An arginine on a surface loop marks the site studied here, on a rhodanese domain-containing protein from Cloacibacillus sp. An23. In the starting model, both chains of an antibody Fv offer it backbone hydrogen bonds. All structures are computed, and each effect on binding is a judgment drawn from a modelled interface, with nothing measured.

Target sequence: MFAASCACAAAPERRGAALTPEAALEYMKSAENILIVDVASKANYERKHFDGAVNIPIEDLSGAEEDELYKKLPAGRPVLMHCRLGMIVPGACERLAALRPDITELSYIDGAPLFDEYNEWLAERGK

Starting antibody: VH: QVQLVQSGAEVKKPGASVKVSCKASGYTFTKYYMHWVRQAPGQGLEWMGEIDPDNGKTNYNEKFKSRVTMTRDTSTSTVYMELSSLRSEDTAVYYCARSLGPLRTFLWGQGTTVTVSS VL: DIQMTQSPSSLSASVGDRVTITCRASQGVFALLAWYQQKPGKAPKLLIYSATRLYTGVPSRFSGSGSGTDFTFTISSLQPEDIATYYCQQGFSNPLTFGQGTKLEIK

Structure prediction before any mutation:
Amino acid sequence: MFAASCACAAAPERRGAALTPEAALEYMKSAENILIVDVASKANYERKHFDGAVNIPIEDLSGAEEDELYKKLPAGRPVLMHCRLGMIVPGACERLAALRPDITELSYIDGAPLFDEYNEWLAERGK
Amino acid sequence: QVQLVQSGAEVKKPGASVKVSCKASGYTFTKYYMHWVRQAPGQGLEWMGEIDPDNGKTNYNEKFKSRVTMTRDTSTSTVYMELSSLRSEDTAVYYCARSLGPLRTFLWGQGTTVTVSS
Amino acid sequence: DIQMTQSPSSLSASVGDRVTITCRASQGVFALLAWYQQKPGKAPKLLIYSATRLYTGVPSRFSGSGSGTDFTFTISSLQPEDIATYYCQQGFSNPLTFGQGTKLEIK
Repeated sequence: MFAASCACAAAPERRGAALTPEAALEYMKSAENILIVDVASKANYERKHFDGAVNIPIEDLSGAEEDELYKKLPAGRPVLMHCRLGMIVPGACERLAALRPDITELSYIDGAPLFDEYNEWLAERGK
Repeated sequence: QVQLVQSGAEVKKPGASVKVSCKASGYTFTKYYMHWVRQAPGQGLEWMGEIDPDNGKTNYNEKFKSRVTMTRDTSTSTVYMELSSLRSEDTAVYYCARSLGPLRTFLWGQGTTVTVSS
Repeated sequence: DIQMTQSPSSLSASVGDRVTITCRASQGVFALLAWYQQKPGKAPKLLIYSATRLYTGVPSRFSGSGSGTDFTFTISSLQPEDIATYYCQQGFSNPLTFGQGTKLEIK
């Protein structure tokens, strides 16, 4: 028997879990120490991104360059990865998971990120 | 408005402990990490550690880990920082600072001067 | 630990001048960089977050740029009330670290 889903956005249950855009938004709002990794191209990142996201533009990088940036990610933060449509990020997440077993809370957005909703929410926090 | 109001100045002898309080208001206390940062006279800023007020989990700067304890009381929306085995070089202004979330940038309390002298 | 090095340590400028302060990280911190203003006897005040974003209520003469290891803070037209010490701070990795500060004075 399966109860109704929790109203609060809990941490993903599995390392490397896919989140819908809506589930990811709620997770981002609740995960104070989250590190958001945008794997889209530099041009796409510059056009629009989550405030505070780090860009590792895997389509613009060699595999060696990509791995060097993954090695620089801090160990003590949950990591949420995304691209623009959720198509290239599953592979990127698998690669990061293999390279960085010390990053124990790791997930990705399976779909189009909700940039405006998050950025609007974040901008309201200091008021 | 977000406000962080800290306890008053302290004068301590070497070897003593000090406990500084930081009362938060104007926001949901448990949703934002609280940090402690100190500034010795005429010096820069030094991060001491952080506490998640929802569950009390802490991460300390290794430099202070053996002497610092951070706690919180959710019923009063207050965070505490206790520094033990005080030395003269611990003389500083101690700030609590609320993060802006995953950006890990700060809104600051007014500071608490701790003077350690023989 | 990620070392944050500011240049210059101090500077003097005239009202109306363009002022530039730099901050260099010993390791890449992407855009997770903030700038603070601190006046004597006061707590630091957030000016810029995410390397380039103005915090609420901060005058538009303040700006930030850069990513990775090299960052720049600019006051486009210096005002008398901008006398302060300015600090950069990386928010990427614990321990969080600050630059040593840049003391800005008016000629």

Antibody residues carry the prefix H: (heavy chain) or L: (light chain), and target residues carry none. Numbering runs sequentially along each chain. The arginine is Arg77, and the site around it includes acidic loop residues Glu32 and Asp51, a nonpolar patch at Leu35, Val54 and Pro74, and a helix bearing Leu122 and Arg125. Each mutant is made from the baseline, the best design so far.

## Mutant 1: H:G101N, L:Y55N and L:F92Y

H:Gly101, in CDR-H3, makes a backbone hydrogen bond to Glu32, and L:Tyr55, in CDR-L2, grazes Gly126. L:Phe92, in CDR-L3, rests on Pro74 while its backbone bonds to Arg77. Incorporating the three changes is predicted to reduce affinity.

H:Asn101 bonds to Glu32, and L:Tyr92 keeps the old contacts while reaching Leu35 and the backbone of Lys72. L:Asn55 has no steady partner, and H:Arg104 no longer lies against Arg77. The contacts give no clear explanation, and no single change can be blamed.

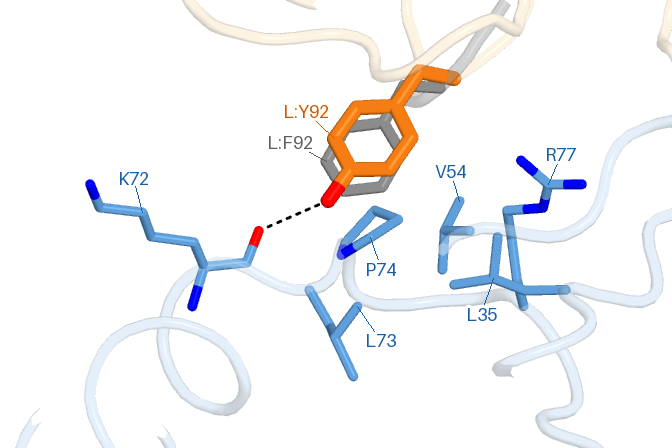
L:F92Y is shown with Leu35, Pro74 and Arg77, with the old side chain gray, the new one orange and target residues blue. Throughout, dashed lines are the polar contacts of just the one model drawn; some don't hold up in repeat predictions, and the text doesn't count them.

## Mutant 2: H:P102W

H:Pro102, in CDR-H3, sits against Ile34 and makes a backbone hydrogen bond to Arg77. Tryptophan at this position is predicted to disfavor binding.

The new residue keeps both contacts, adds hydrogen bonds to Glu32 and Tyr118, and spreads over Ile36, Asp51 and Gly52. These gains do not account for the result. One possibility is that proline's ring holds the loop in a useful shape.

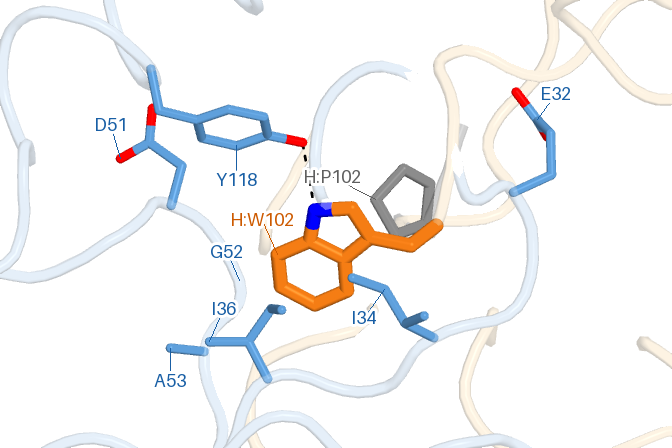
H:P102W is shown with Glu32, Ile34, Ile36 and Tyr118.

## Mutant 3: L:R53N

L:Arg53, in CDR-L2, forms a salt bridge with Asp51. The binder with L:R53N is predicted to be comparable to the baseline, and the change is not kept.

Asparagine only brushes Asp51, so the salt bridge apparently contributes little. Charge pairs exposed to water often gain about as much from pairing as they lose in hydration.

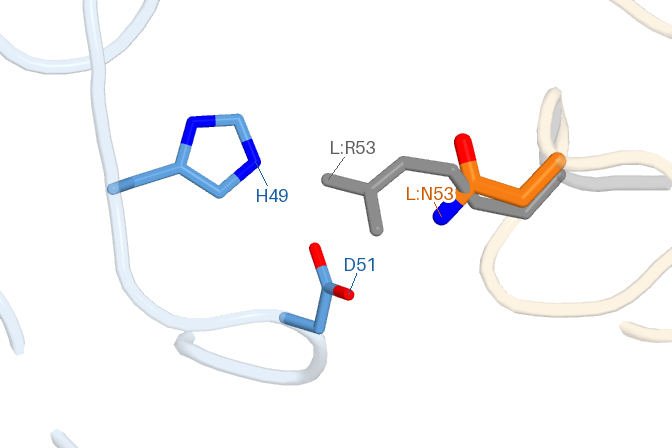
L:R53N is shown with His49 and Asp51.

## Mutant 4: H:Y33E

H:Tyr33, in CDR-H1, lies across Glu32 and Asn33. Predicted binding after H:Y33E is weaker.

The glutamate still touches Glu32 but gives up Asn33. It probably suffers both from losing the broad aromatic face and from bringing two negative charges together.

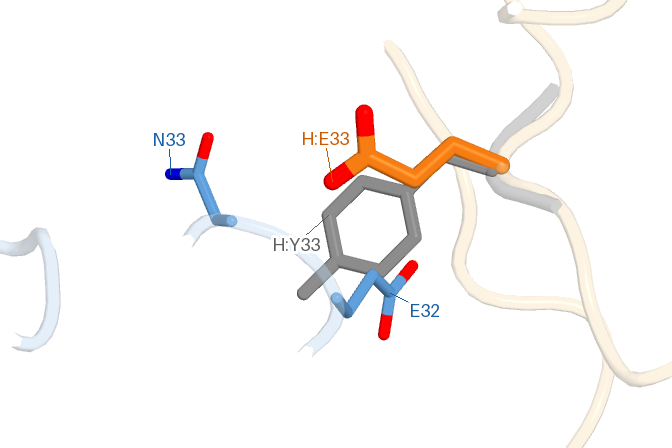
H:Y33E is shown with Glu32 and Asn33.

## Mutant 5: H:L100Q, H:L107W and L:F30L

In CDR-H3, H:Leu100 lightly touches Leu122, Arg125 and Gly126, and H:Leu107 skims Gly126. L:Phe30, in CDR-L1, leans on Val54. Swapped into the baseline, these changes are predicted to impair binding severely.

The model finds no reliable placement for the antibody, so new contacts cannot be read. Added polarity, added bulk or the loss of the ring on Val54 could each be responsible.

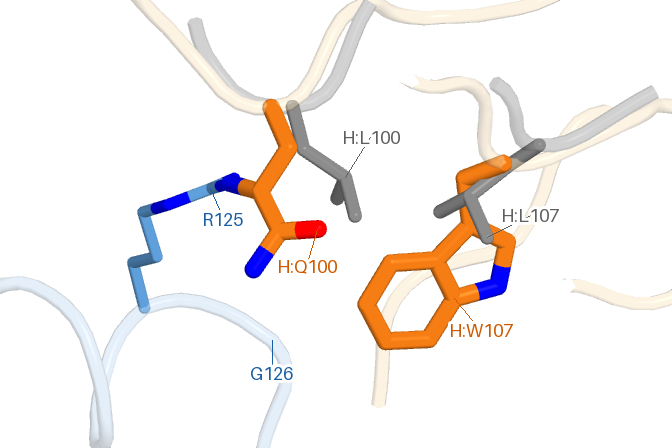
H:L100Q and H:L107W are shown with Arg125 and Gly126.

## Mutant 6: H:G101S, L:R53Y and L:F92M

These changes replace the glycine bonded to Glu32, the arginine paired with Asp51 and the phenylalanine on Pro74. Incorporating them is expected to reduce affinity sharply.

H:Ser101 bonds to Glu32 and Arg125, L:Tyr53 trades the salt bridge for a hydrogen bond to His49, and L:Met92 lies along Leu73 and Pro74. A flexible methionine may replace a flat ring poorly, but this mutant cannot separate that effect from the others.

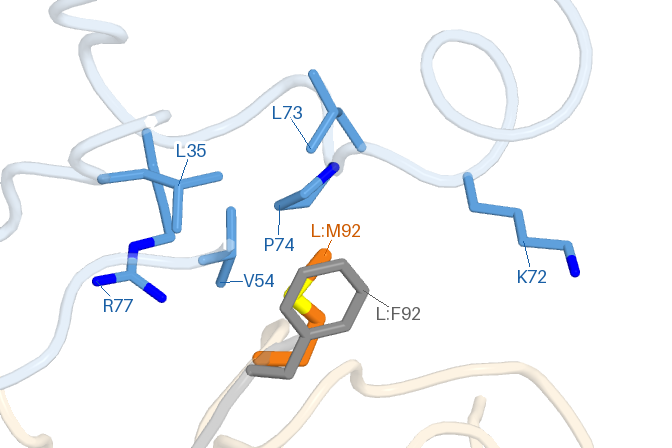
L:F92M is shown with Leu73, Pro74 and Arg77.

## Mutant 7: L:F92D

Here the phenylalanine that covers Pro74 and bonds to Arg77 through its backbone is changed alone. Aspartate at this position is predicted to disfavor binding strongly.

No dependable pose emerges. Although Lys72 and Arg77 are nearby, the surface under the ring is largely nonpolar, and a short, charged side chain probably cannot cover it or repay the cost of shedding water.

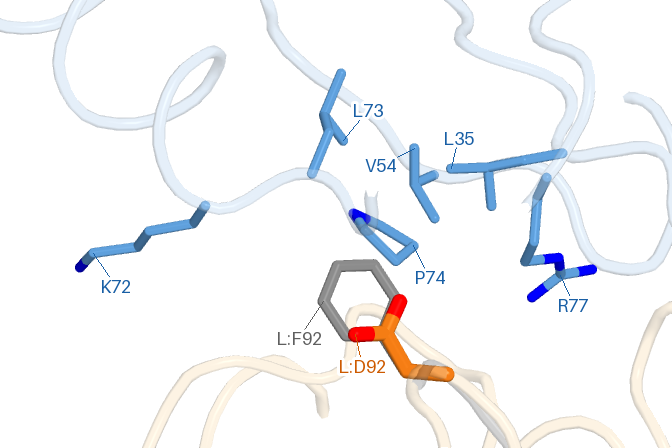
L:F92D is laid onto the baseline pose, with Leu35, Lys72, Pro74 and Arg77.

## Mutant 8: L:Y55W

L:Tyr55 makes only glancing contact with Gly126, at the end of the target's helix. The binder with L:Y55W is computed to bind about as well as the baseline, which stays in place.

The larger ring settles against Gly126. Glycine has no side chain to bury, which may be why the closer contact earns nothing.

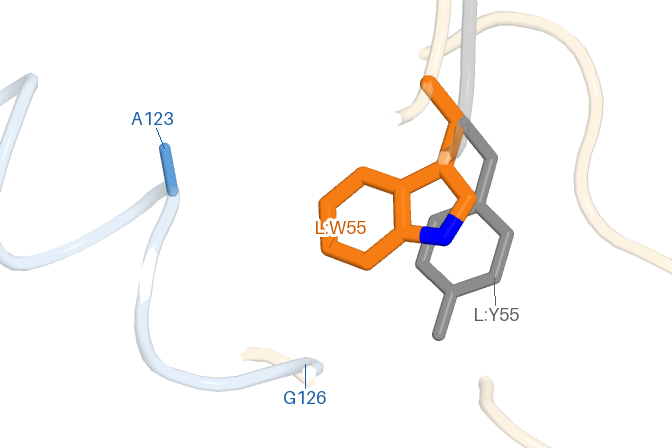
L:Y55W is shown with Ala123 and Gly126.

## Mutant 9: H:Y33E, L:L32Q and L:N94I

H:Tyr33 covers Glu32 and Asn33, L:Leu32 in CDR-L1 sits on Gly52, and L:Asn94 in CDR-L3 has no steady contact. Predicted binding after these changes is much weaker.

The complex cannot be modelled with confidence. H:Y33E is unfavorable alone, and the larger loss here suggests a further cost from one or both light-chain changes.

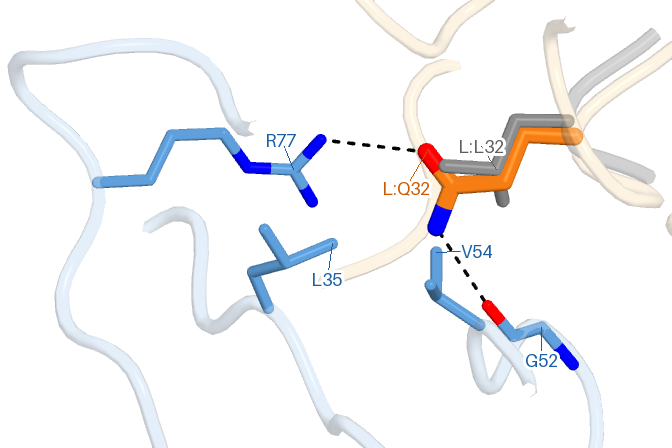
L:L32Q is shown with Leu35, Gly52, Val54 and Arg77.

## Mutant 10: L:T56N

L:Thr56, in CDR-L2, just reaches Lys127, the last residue of the target sequence. Swapped into the baseline, L:T56N leaves predicted binding essentially unaltered and is set aside.

Asparagine makes fuller contact with Lys127, but a terminal lysine is likely to be mobile and to offer little grip.

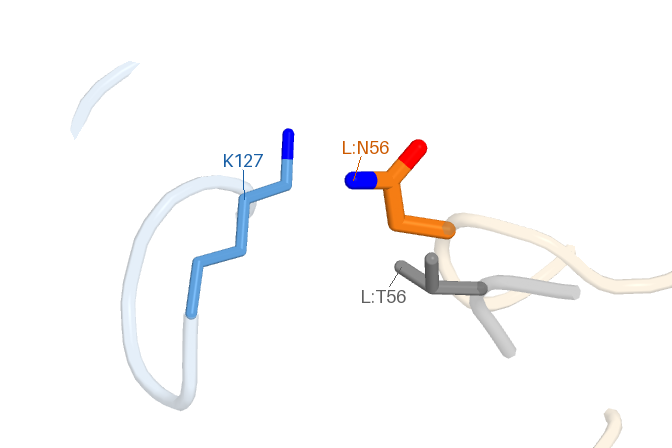
L:T56N is shown with Lys127.

## Mutant 11: H:G101E

H:Gly101 meets Glu32 through its backbone alone. Incorporating H:G101E is predicted to reduce affinity greatly.

The glutamate bonds to the backbone of Asn33, and its own backbone bonds to Arg125. However, Glu32 loses its hydrogen bonds to this position and to H:Ser99, and now lies near the like-charged H:Asp52. Extra negative charge beside Glu32 is a likely cause, as in mutant 4.

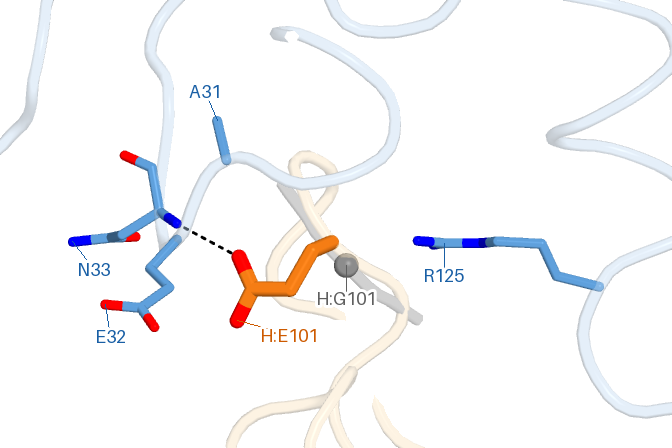
H:G101E is shown with Glu32, Asn33 and Arg125.

## Mutant 12: H:Y33N, H:R104M and L:R53H

H:Tyr33 rests on Glu32 and Asn33, and L:Arg53 pairs with Asp51. H:Arg104, in CDR-H3, lies against Arg77 despite their like charges. Together, the changes are predicted to disfavor binding.

H:Asn33 retains only Glu32, H:Met104 scarcely reaches the target, and L:His53 hydrogen-bonds to Asp51. Any relief of repulsion is apparently outweighed. Since L:Arg53 is dispensable in mutant 3, lost heavy-chain packing is the likelier cause, though it is not isolated.

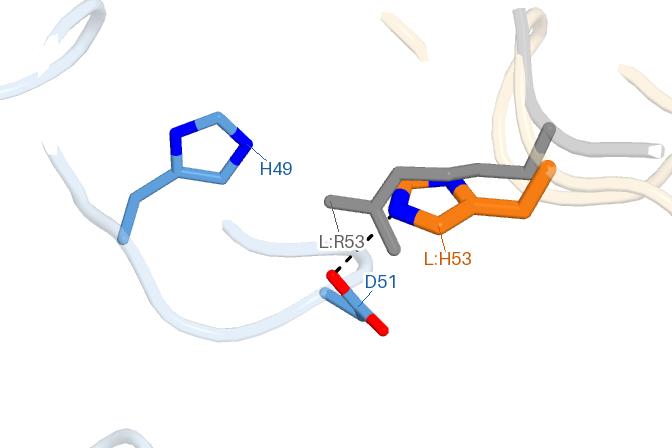
L:R53H is shown with His49 and Asp51.

## Mutant 13: L:F92Q

L:Phe92 again provides the ring on Pro74 and the backbone bond to Arg77. The binder with L:F92Q is predicted to be far weaker than the baseline.

Glutamine preserves both contacts, so their mere presence is not enough. With mutant 7, this suggests that the patch needs a large nonpolar face, which even an uncharged polar side chain cannot supply.

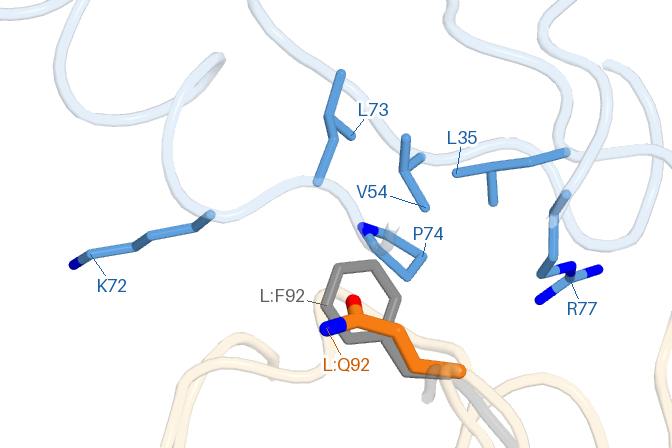
L:F92Q is shown with Leu35, Pro74 and Arg77.

## Mutant 14: L:L32V

L:Leu32 lies against Gly52, in the loop preceding the strand that carries Val54. Computed binding after L:L32V is weaker.

Valine leaves Gly52 and only grazes Val54, which L:Phe92 now contacts. A glycine leaves the target's backbone open to close approach, and valine is probably too short to fill that space.

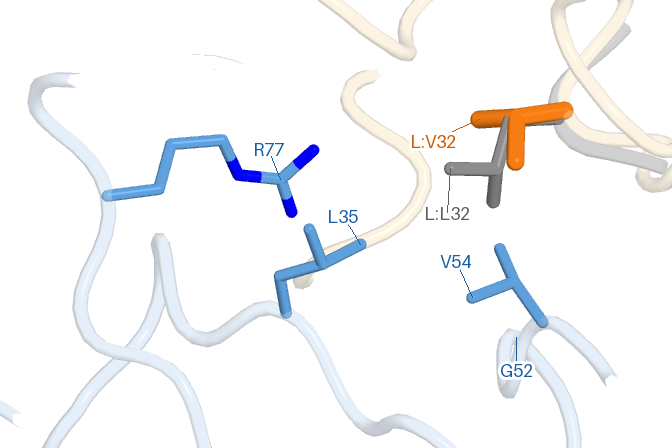
L:L32V is shown with Gly52 and Val54.

## Mutant 15: L:F30Y

L:Phe30 sets its ring against Val54. Swapped into the baseline, L:F30Y is predicted to boost binding, and this mutant becomes the new baseline.

Tyrosine keeps the contact, and L:Phe92 now reaches Val54 as well. No hydrogen bond to the target appears for the hydroxyl, so the reason is uncertain, but the two rings may close more snugly around the valine.

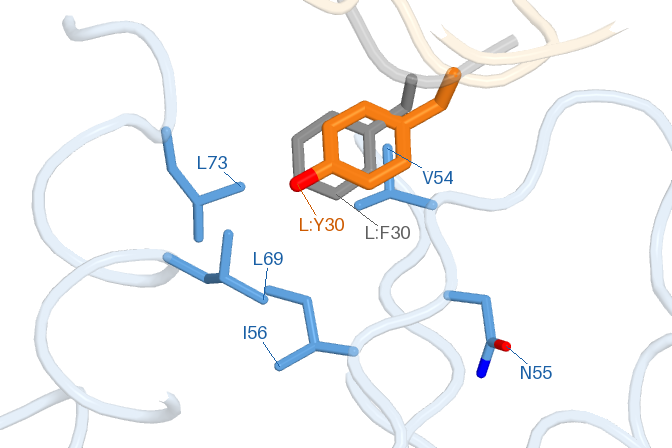
L:F30Y is shown with Val54, Asn55, Ile56 and Leu73.

## Mutant 16: H:G101K, H:F106N and L:N94F

In the baseline carrying L:F30Y, H:Gly101 has its backbone bond to Glu32, while neither H:Phe106 in CDR-H3 nor L:Asn94 holds a steady contact. Incorporating the three changes is predicted to boost affinity, and all are kept.

H:Lys101 retains the backbone bond, extends along Glu32, Trp121 and Leu122, and hydrogen-bonds to the backbones of Met28 and Ala31. L:Phe94 lies against Arg77, while H:Asn106 only brushes Gly126. The pose shifts: H:Glu50 bonds to Asn33, H:Ser99 releases Glu32, and backbone bonding to Arg125 passes from H:Leu100 to CDR-H1. The like-charged H:Arg98 also moves away from Arg125.

Lysine has a length and positive charge that asparagine, serine and glutamate lack, which may suit this spot. An aromatic face also suits arginine's flat, charged group. Both are plausible contributors, but neither is tested alone.

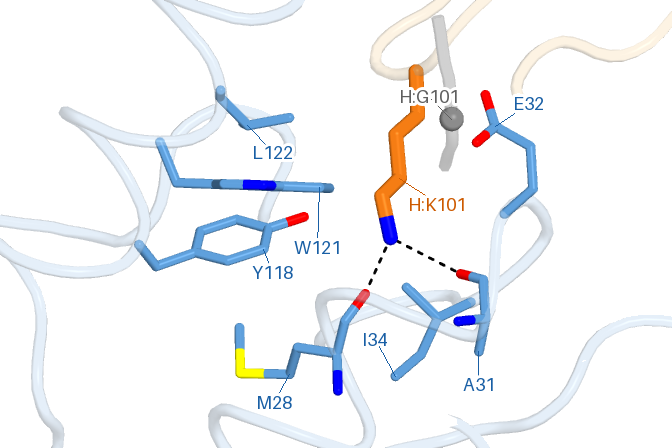
H:G101K is shown with Met28, Ala31, Glu32, Trp121 and Leu122.

## What the target asks of a binder

The best design is mutant 16, carrying L:F30Y, H:G101K, H:F106N and L:N94F. Its interface is modelled with confidence, and its predicted binding is far stronger than that of the starting antibody.

Final antibody: VH: QVQLVQSGAEVKKPGASVKVSCKASGYTFTKYYMHWVRQAPGQGLEWMGEIDPDNGKTNYNEKFKSRVTMTRDTSTSTVYMELSSLRSEDTAVYYCARSLKPLRTNLWGQGTTVTVSS VL: DIQMTQSPSSLSASVGDRVTITCRASQGVYALLAWYQQKPGKAPKLLIYSATRLYTGVPSRFSGSGSGTDFTFTISSLQPEDIATYYCQQGFSFPLTFGQGTKLEIK

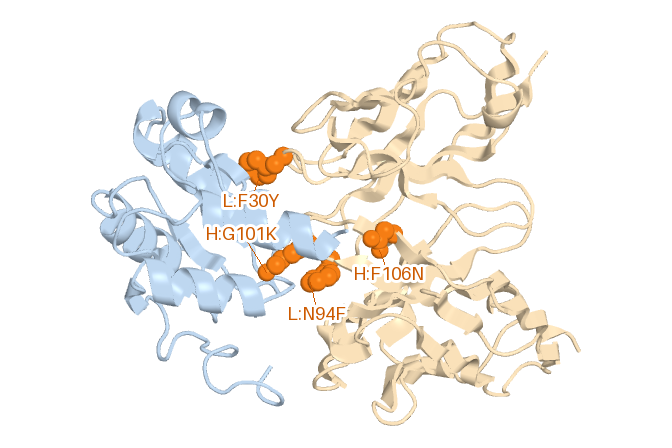
The whole final complex is shown with the target pale blue, the binder pale orange and the side chains that differ from the start as orange spheres.

On the light chain, the predictions favor broad, largely nonpolar side chains over the patch from Gly52 and Val54 to Pro74: L:Tyr30, L:Leu32 and especially L:Phe92. Arg77 takes backbone hydrogen bonds from L:Gly91 and L:Phe92 and, in the best design, the ring of L:Phe94.

On the heavy chain, they favor the ring of H:Tyr33 against Glu32 and the compact H:Pro102, while H:Tyr32 and H:Leu100 flank Arg125. The long, positive H:Lys101 fits between the Glu32 loop and the helix, though its support, like that for L:Phe94, comes from a combined mutant. The CDR-L2 positions L:53, L:55 and L:56 tolerate the single changes tried, without gain.

The predictions argue against acidic side chains beside Glu32, polar replacements for L:Phe92, a shorter side chain at L:32 and tryptophan at H:102. They favor matching each side chain's shape and chemistry to the surface beneath it over simply adding contacts.